Scientist: The target is YlbF, a Bacillota regulator of sporulation, competence and biofilm development: MGYIHELAHKLAKALQASPENQTFQEARRRVKADSRAEKQLLALRSKQWELAALQAQGKTPDAEHLKALQELAAAVQANPVAREYVEAEAQLTQLWSEINRILAEALGLPVAAQGSGPGR

Our starting nanobody is: QVQLQESGGGLVQAGGSLRLSCAASGSNFLTQGPGWYRQAPGKEREFVAGITLFGETVYADSVKGRFTISRDNAKNTVYLQMNSLKPEDTAVYYCAVFRSFSGIVLASITTDAYYWGQGTQVTVSS

Co-folded model of the target and the binder:
């Protein structure tokens, strides 16, 4: 096991112990125990994936699709269990993205989580 | 550059099973939450299943309970196990990866560019 692998394991331990991960794991546990919150989150995510595919094909979601997305988002926002999951997920995602940015910059690699082209 | 290669399609009888694989290569492929889509002749490409960065799975209603998405991070590979196949599942199946996780943000579509595979044909005969 080499030096770089040892550092990677230390980083993994720090991530596991991070407040972002601990908050996310608690929020995830609460969602799994609350079928209403879980249904709301799955419906929102399914709609987001559907609409993202339309845009990726160069299509514009119509007003009905956008209204449905906003209604699903409002339902999640109104439910503390679902809302806290989305917030925790976003914070852990941000931490992960920052780590990837640091590693990518060190190797002169593009940051794949960003939009295409310079200046995004 | 992320490149996606699907495999595992074929001809199968109704009620049968197939397992699709999507192998990815590139510097950042698994940070983006992969998904499966399908397109039948003369129809729009539709969402089938996705898996988030943190392992949460999402399914279209038409496949829920029959299809299972999973991934193997060590192999940079995403799978779609398709059981109880019906003739209406006949389509070209595409693997896709989002380039951005800003689509996780509540109440918005974050639709940065996708990377698409070339597709694999699944044909379900009655």

How does it sit?

Colleague: Numbering each chain sequentially, without an antibody scheme, CDR2 meets the target's Arg28, Lys32 and the surface around Leu92, while CDR1 touches its Trp96. CDR3 and the framework flank the helix bearing target Trp49. All structures and binding outcomes here are computed, not measured.

Scientist: What does the change P34A do?

Colleague: It is predicted to be harmless, and the start remains the current lead. Proline and alanine at this CDR1 position both just graze target Trp49.

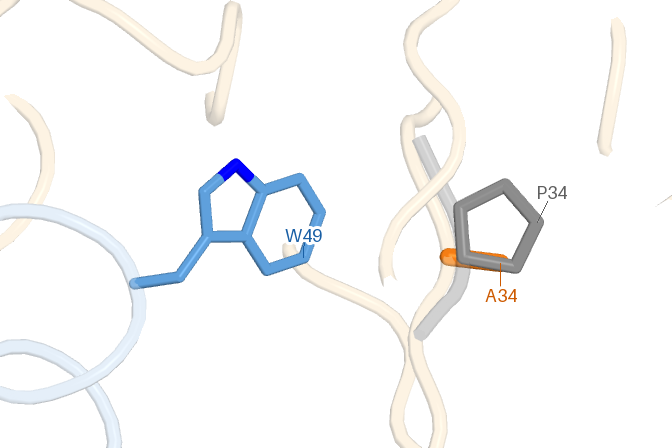
P34A beside target Trp49, with the old side chain gray, the new one orange and target residues blue. Dashes in these pictures mark polar contacts in a single prediction; the text counts only contacts that most of the models share.

Scientist: And T31D+S108L?

Colleague: Predicted affinity is about level, so neither is kept. Aspartate rests against target Trp96 as threonine does, and the larger Leu108 in CDR3 still only skims the target.

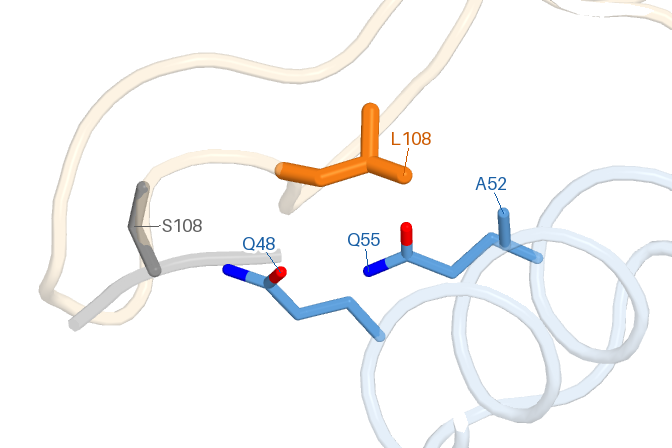
S108L near target Gln48, Ala52 and Gln55.

Scientist: How about T31N+T52S?

Colleague: A predicted gain, and it becomes the current lead. Asn31 replaces simple packing with hydrogen bonds to target Trp96 and Asn100, while Ser52 in CDR2 gives up a faint touch on target Glu89. The amide's bonds may explain it, but the changes aren't separated.

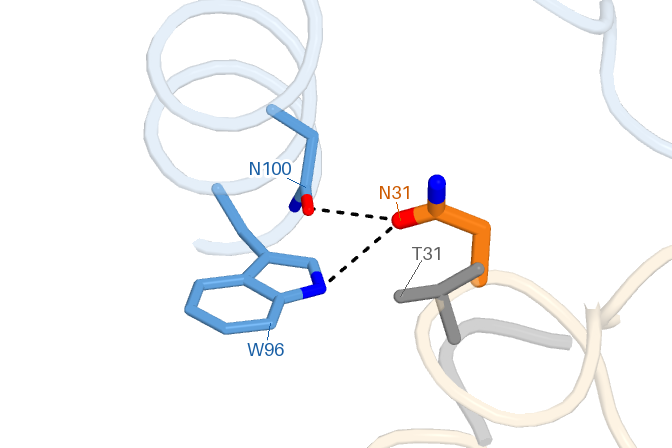
T31N with target Trp96 and Asn100.

Scientist: What about F98A+I109V+D112S+Y114A?

Colleague: That is expected to be a much weaker binder and is dropped. All four shrink CDR3 side chains. Ala98 loses phenylalanine's packing on target Trp49, Ala52 and Ala56, and Val109 trades target Leu51 and Gln55 for Ala52. Uncovering this helix plausibly accounts for the cost.

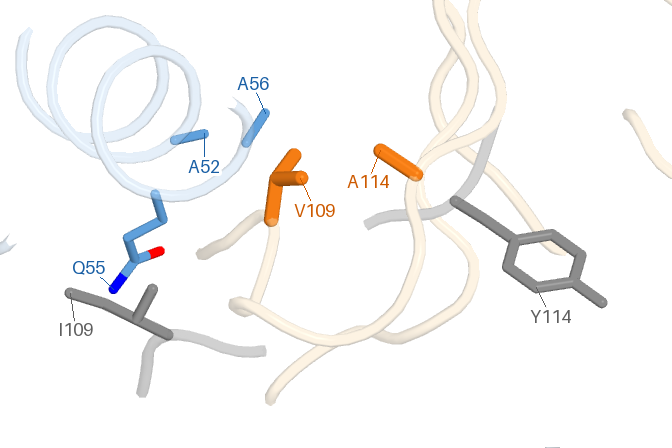
I109V and Y114A near target Ala52, Gln55 and Ala56.

Scientist: And E56D+V58L+S100Y+V105S?

Colleague: Predicted affinity decreases sharply, so the current lead stands. The nanobody shifts, and polar Ser105 loses valine's contacts with target Val76, Gln77 and Val86. Leu58 leaves target Ser46 and Trp49 for Leu42, Asp56 keeps the salt bridge to target Arg28 but not Lys32, and Tyr100 finds no stable partner.

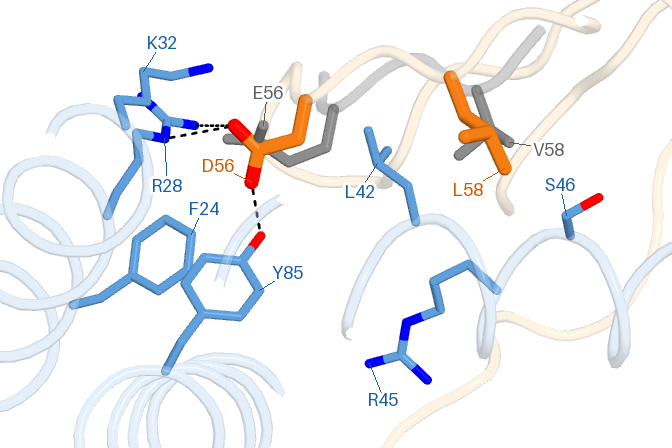
V58L and E56D among target Arg28, Lys32, Leu42, Arg45 and Tyr85.

Scientist: What does E56D do alone?

Colleague: It is predicted to be helpful and is carried forward. The shorter CDR2 acid holds target Arg28 and, though it releases Lys32, gains a hydrogen bond to target Tyr85. Its reach seems to suit this spot, which suggests the previous loss comes from the accompanying changes.

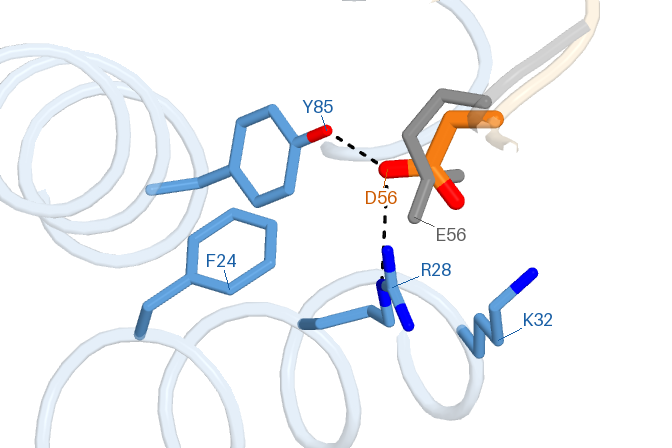
E56D with target Arg28, Lys32 and Tyr85.

Scientist: How does F98M+I109T+D112E+Y114F fare?

Colleague: It is inferior by the score and set aside. Met98 preserves packing on target Trp49 and Ala52, while Thr109 and Glu112 engage little. Phe114 still covers target Ala56 but lacks the hydroxyl, and the hydrogen bond to target Gln55 disappears. No single culprit is clear.

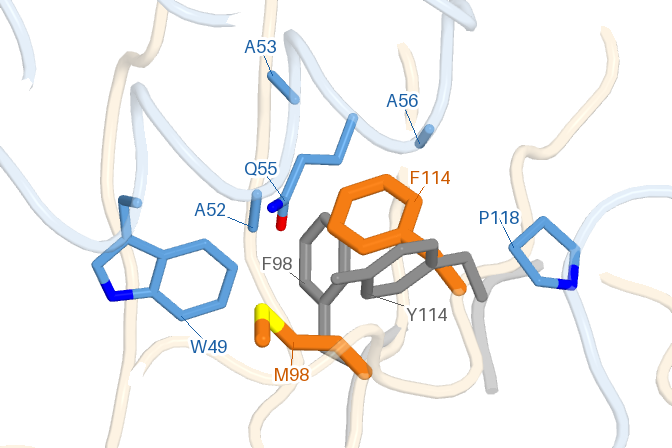
Y114F and F98M by target Trp49, Ala52, Gln55 and Ala56.

Scientist: And S100P+V105G?

Colleague: Predicted affinity increases, making this the current lead. Neither new residue makes much contact itself, but binder Gly103 gains a backbone hydrogen bond to target Gln48, and binder Leu106 settles against target Leu66 and Leu69. Proline restricts a backbone and glycine frees it, so together they may reshape CDR3.

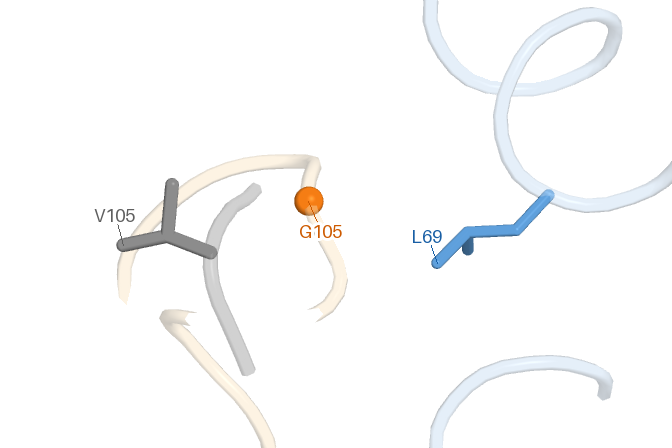
V105G near target Leu69.

Scientist: What about N31Q+Y59F?

Colleague: The pair is predicted to be harmless but isn't adopted. The longer Gln31 hydrogen-bonds to target Asn100 instead of Trp96, apparently an even trade. Binder position 59 only brushes target Ser46, with or without its hydroxyl.

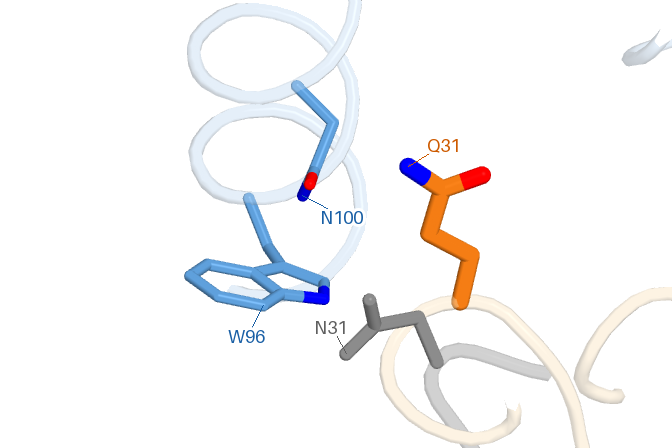
N31Q with target Trp96 and Asn100.

Scientist: And G33H+P34A?

Colleague: About equal by the score, so the current lead stays. His33 gives CDR1 a ring against target Trp49, while Ala34 remains peripheral. Losses elsewhere, including binder Leu53's contact with target Trp96, may cancel the benefit.

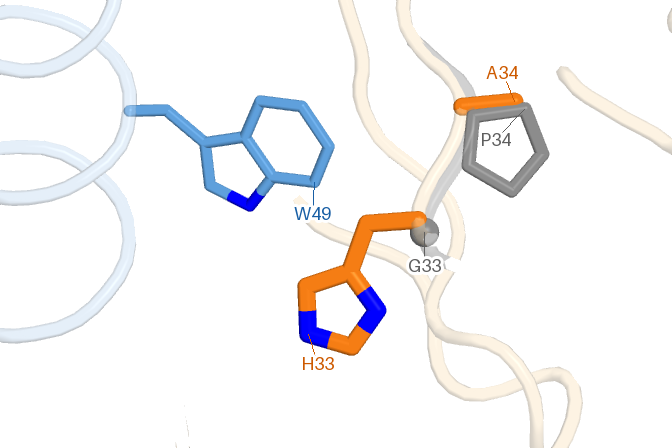
G33H and P34A beside target Trp49.

Scientist: What happens with G50A+F54M+F101I+I104H?

Colleague: A large predicted loss, with a shifted pose, and nothing is kept. In CDR3, Ile101 loses the ring's contacts with target Gln48, Trp49 and Ala52, and the more polar His104 leaves the largely nonpolar patch of target Leu44, Ala73, Gln77 and Val86. In CDR2, Met54 retains most packing but loses the backbone bond to target Arg28. Ala50's new contact with target Trp49 evidently can't compensate.

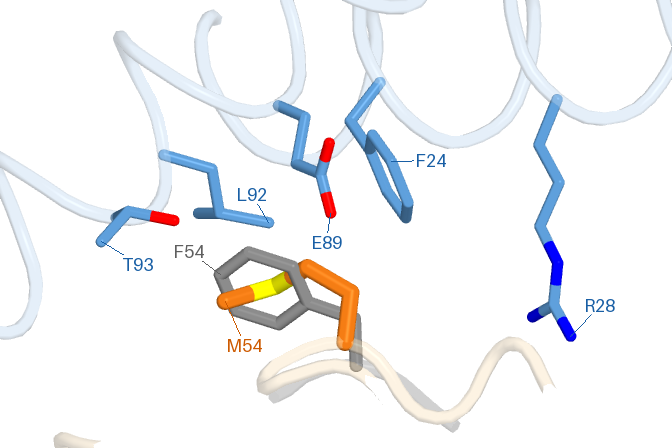
F54M among target Phe24, Arg28, Glu89, Leu92 and Thr93.

Scientist: And D56N+V58W+I104W+D112Y?

Colleague: Far inferior by the score, and discarded. Neutral Asn56 can hydrogen-bond but forfeits aspartate's salt bridges, which in the current lead reach both target Arg28 and Lys32. Trp58 leaves target Arg45, Ser46 and Trp49, and Trp104 finds new partners but loses target Leu44. Lost charge and excess bulk may both contribute.

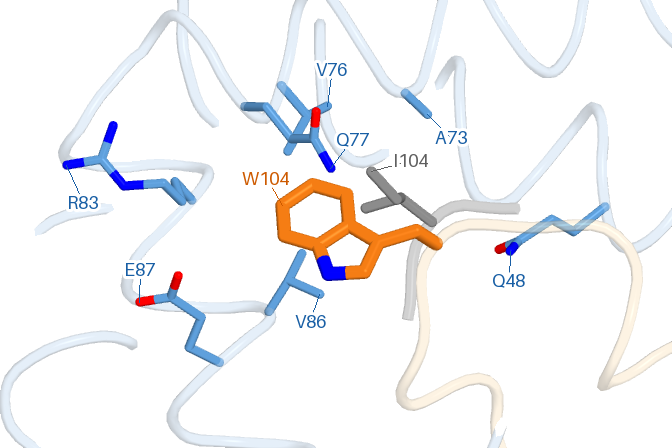
I104W with target Gln48, Ala73, Val76, Gln77 and Val86.

Scientist: How about G33H+S52T+F98L+Y114L?

Colleague: This is expected to be a stronger binder and becomes the current lead. His33 and Leu98 both lie against target Trp49, and restored Thr52 grazes target Glu89. Leu114 covers target Ala52 and Ala56, where tyrosine has no lasting contact in the preceding lead. Leucine may fit those small alanines well, though the credit belongs to the set.

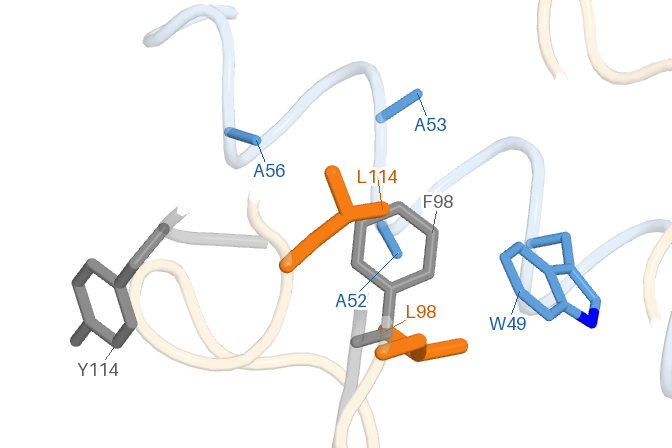
Y114L and F98L by target Trp49, Ala52 and Ala56.

Scientist: And L30F+I51E+F101M+S108G?

Colleague: The set is predicted to be very harmful and is dropped. Phe30 packs on target Trp96 but loses leucine's backbone hydrogen bond there, and Gly108 lacks serine's bond to target Gln48. Met101 keeps the ring's partners. Glu51 hardly meets the target, so any cost of its charge isn't evident from the contacts.

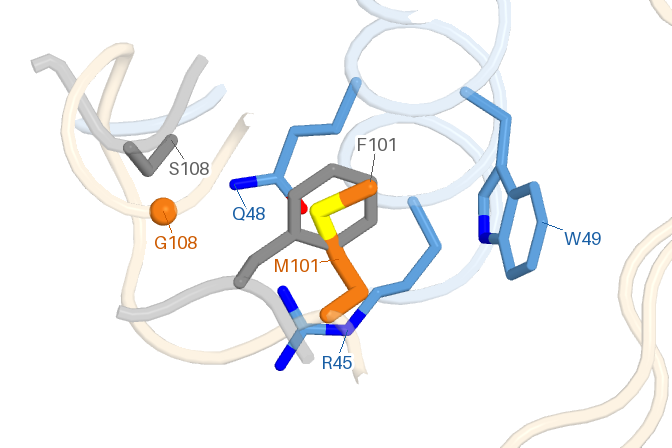
F101M and S108G near target Arg45, Gln48 and Trp49.

Scientist: What about G35D+R99Y?

Colleague: Predicted affinity decreases steeply, so neither is retained. Asp35 puts a charge against target Trp49, the pose shifts, and binder His33 loses that ring. Tyr99 merely brushes target Ala112. Crowding where glycine leaves room is a plausible cause.

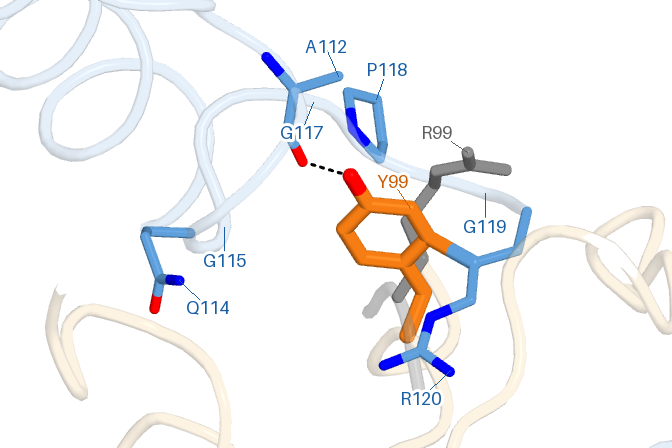
R99Y near target Ala112, Gln114 and Gly115.

Scientist: And N28D+G50S?

Colleague: Neither a predicted gain nor a loss, and the current lead holds. Binder position 28 stays marginal beside target Ala112. Ser50 adds a hydrogen bond to target Trp49, perhaps offset as binder His33 loses that residue and Asp56 loses target Lys32.

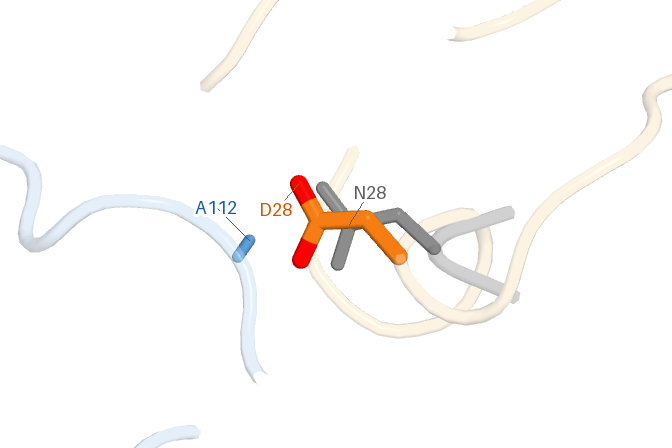
N28D beside target Ala112.

Scientist: How does L30Y+G35I+I109S+T111N fare?

Colleague: It is expected to be a weaker binder and isn't kept. Small, polar Ser109 gives up isoleucine's packing on target Gln48, Leu51, Ala52 and Gln55, and Asn111 moves from target Gln55 to Ala56. Tyr30 loses the backbone bond to target Trp96. Ile35 meets target Trp49 while binder Leu98 loses it, again suggesting crowding.

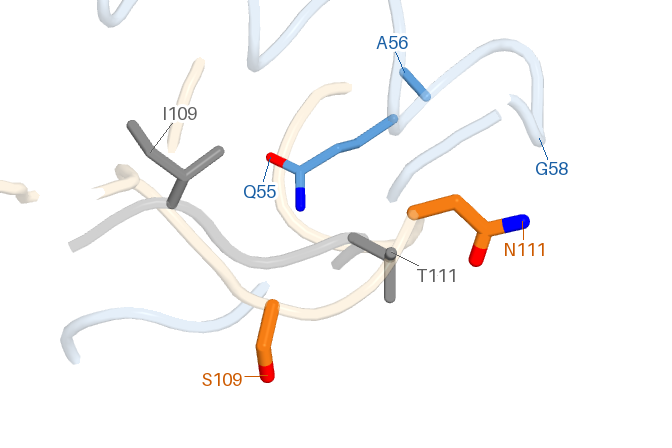
I109S and T111N near target Gln55, Ala56 and Gly58.

Scientist: Which design is best overall?

Colleague: The one carrying T31N+G33H+E56D+F98L+S100P+V105G+Y114L, far superior to the start by the score, with a confidently predicted interface: QVQLQESGGGLVQAGGSLRLSCAASGSNFLNQHPGWYRQAPGKEREFVAGITLFGDTVYADSVKGRFTISRDNAKNTVYLQMNSLKPEDTAVYYCAVLRPFSGIGLASITTDALYWGQGTQVTVSS

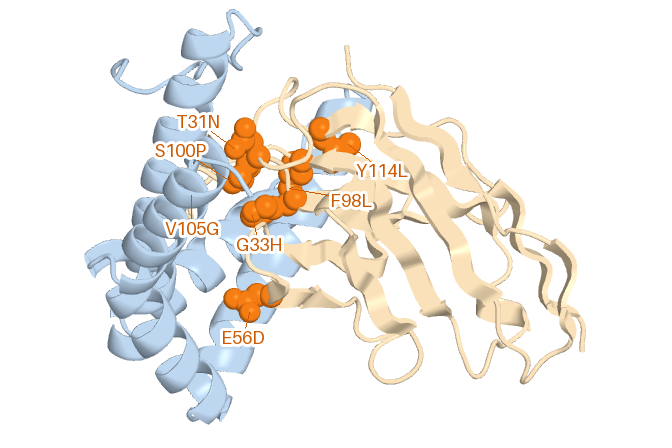
The final complex, with the target pale blue, the binder pale orange and side chains differing from the start as orange spheres.

Scientist: So what does this target want?

Colleague: The predictions favor surrounding target Trp49 with rings and nonpolar side chains: binder His33, Tyr37, Phe47, Leu98 and Phe101. Binder Ile109 and Leu114 cover more of that helix, while Ile104 and Leu106 reach neighboring nonpolar patches, possibly helped by Pro100 and Gly105. CDR2 does best with Phe54 against target Phe24 and Leu92, compact Val58, and a short acid at 56 facing target Arg28, Lys32 and Tyr85. An amide at binder position 31 suits target Trp96 and Asn100.

They disfavor stripping bulk from the binder's 98 and 109, neutralizing 56, enlarging 58, replacing Ile104 or Leu30 with rings, and filling the space at Gly35. Those warnings all come from combined changes, so each one remains an inference.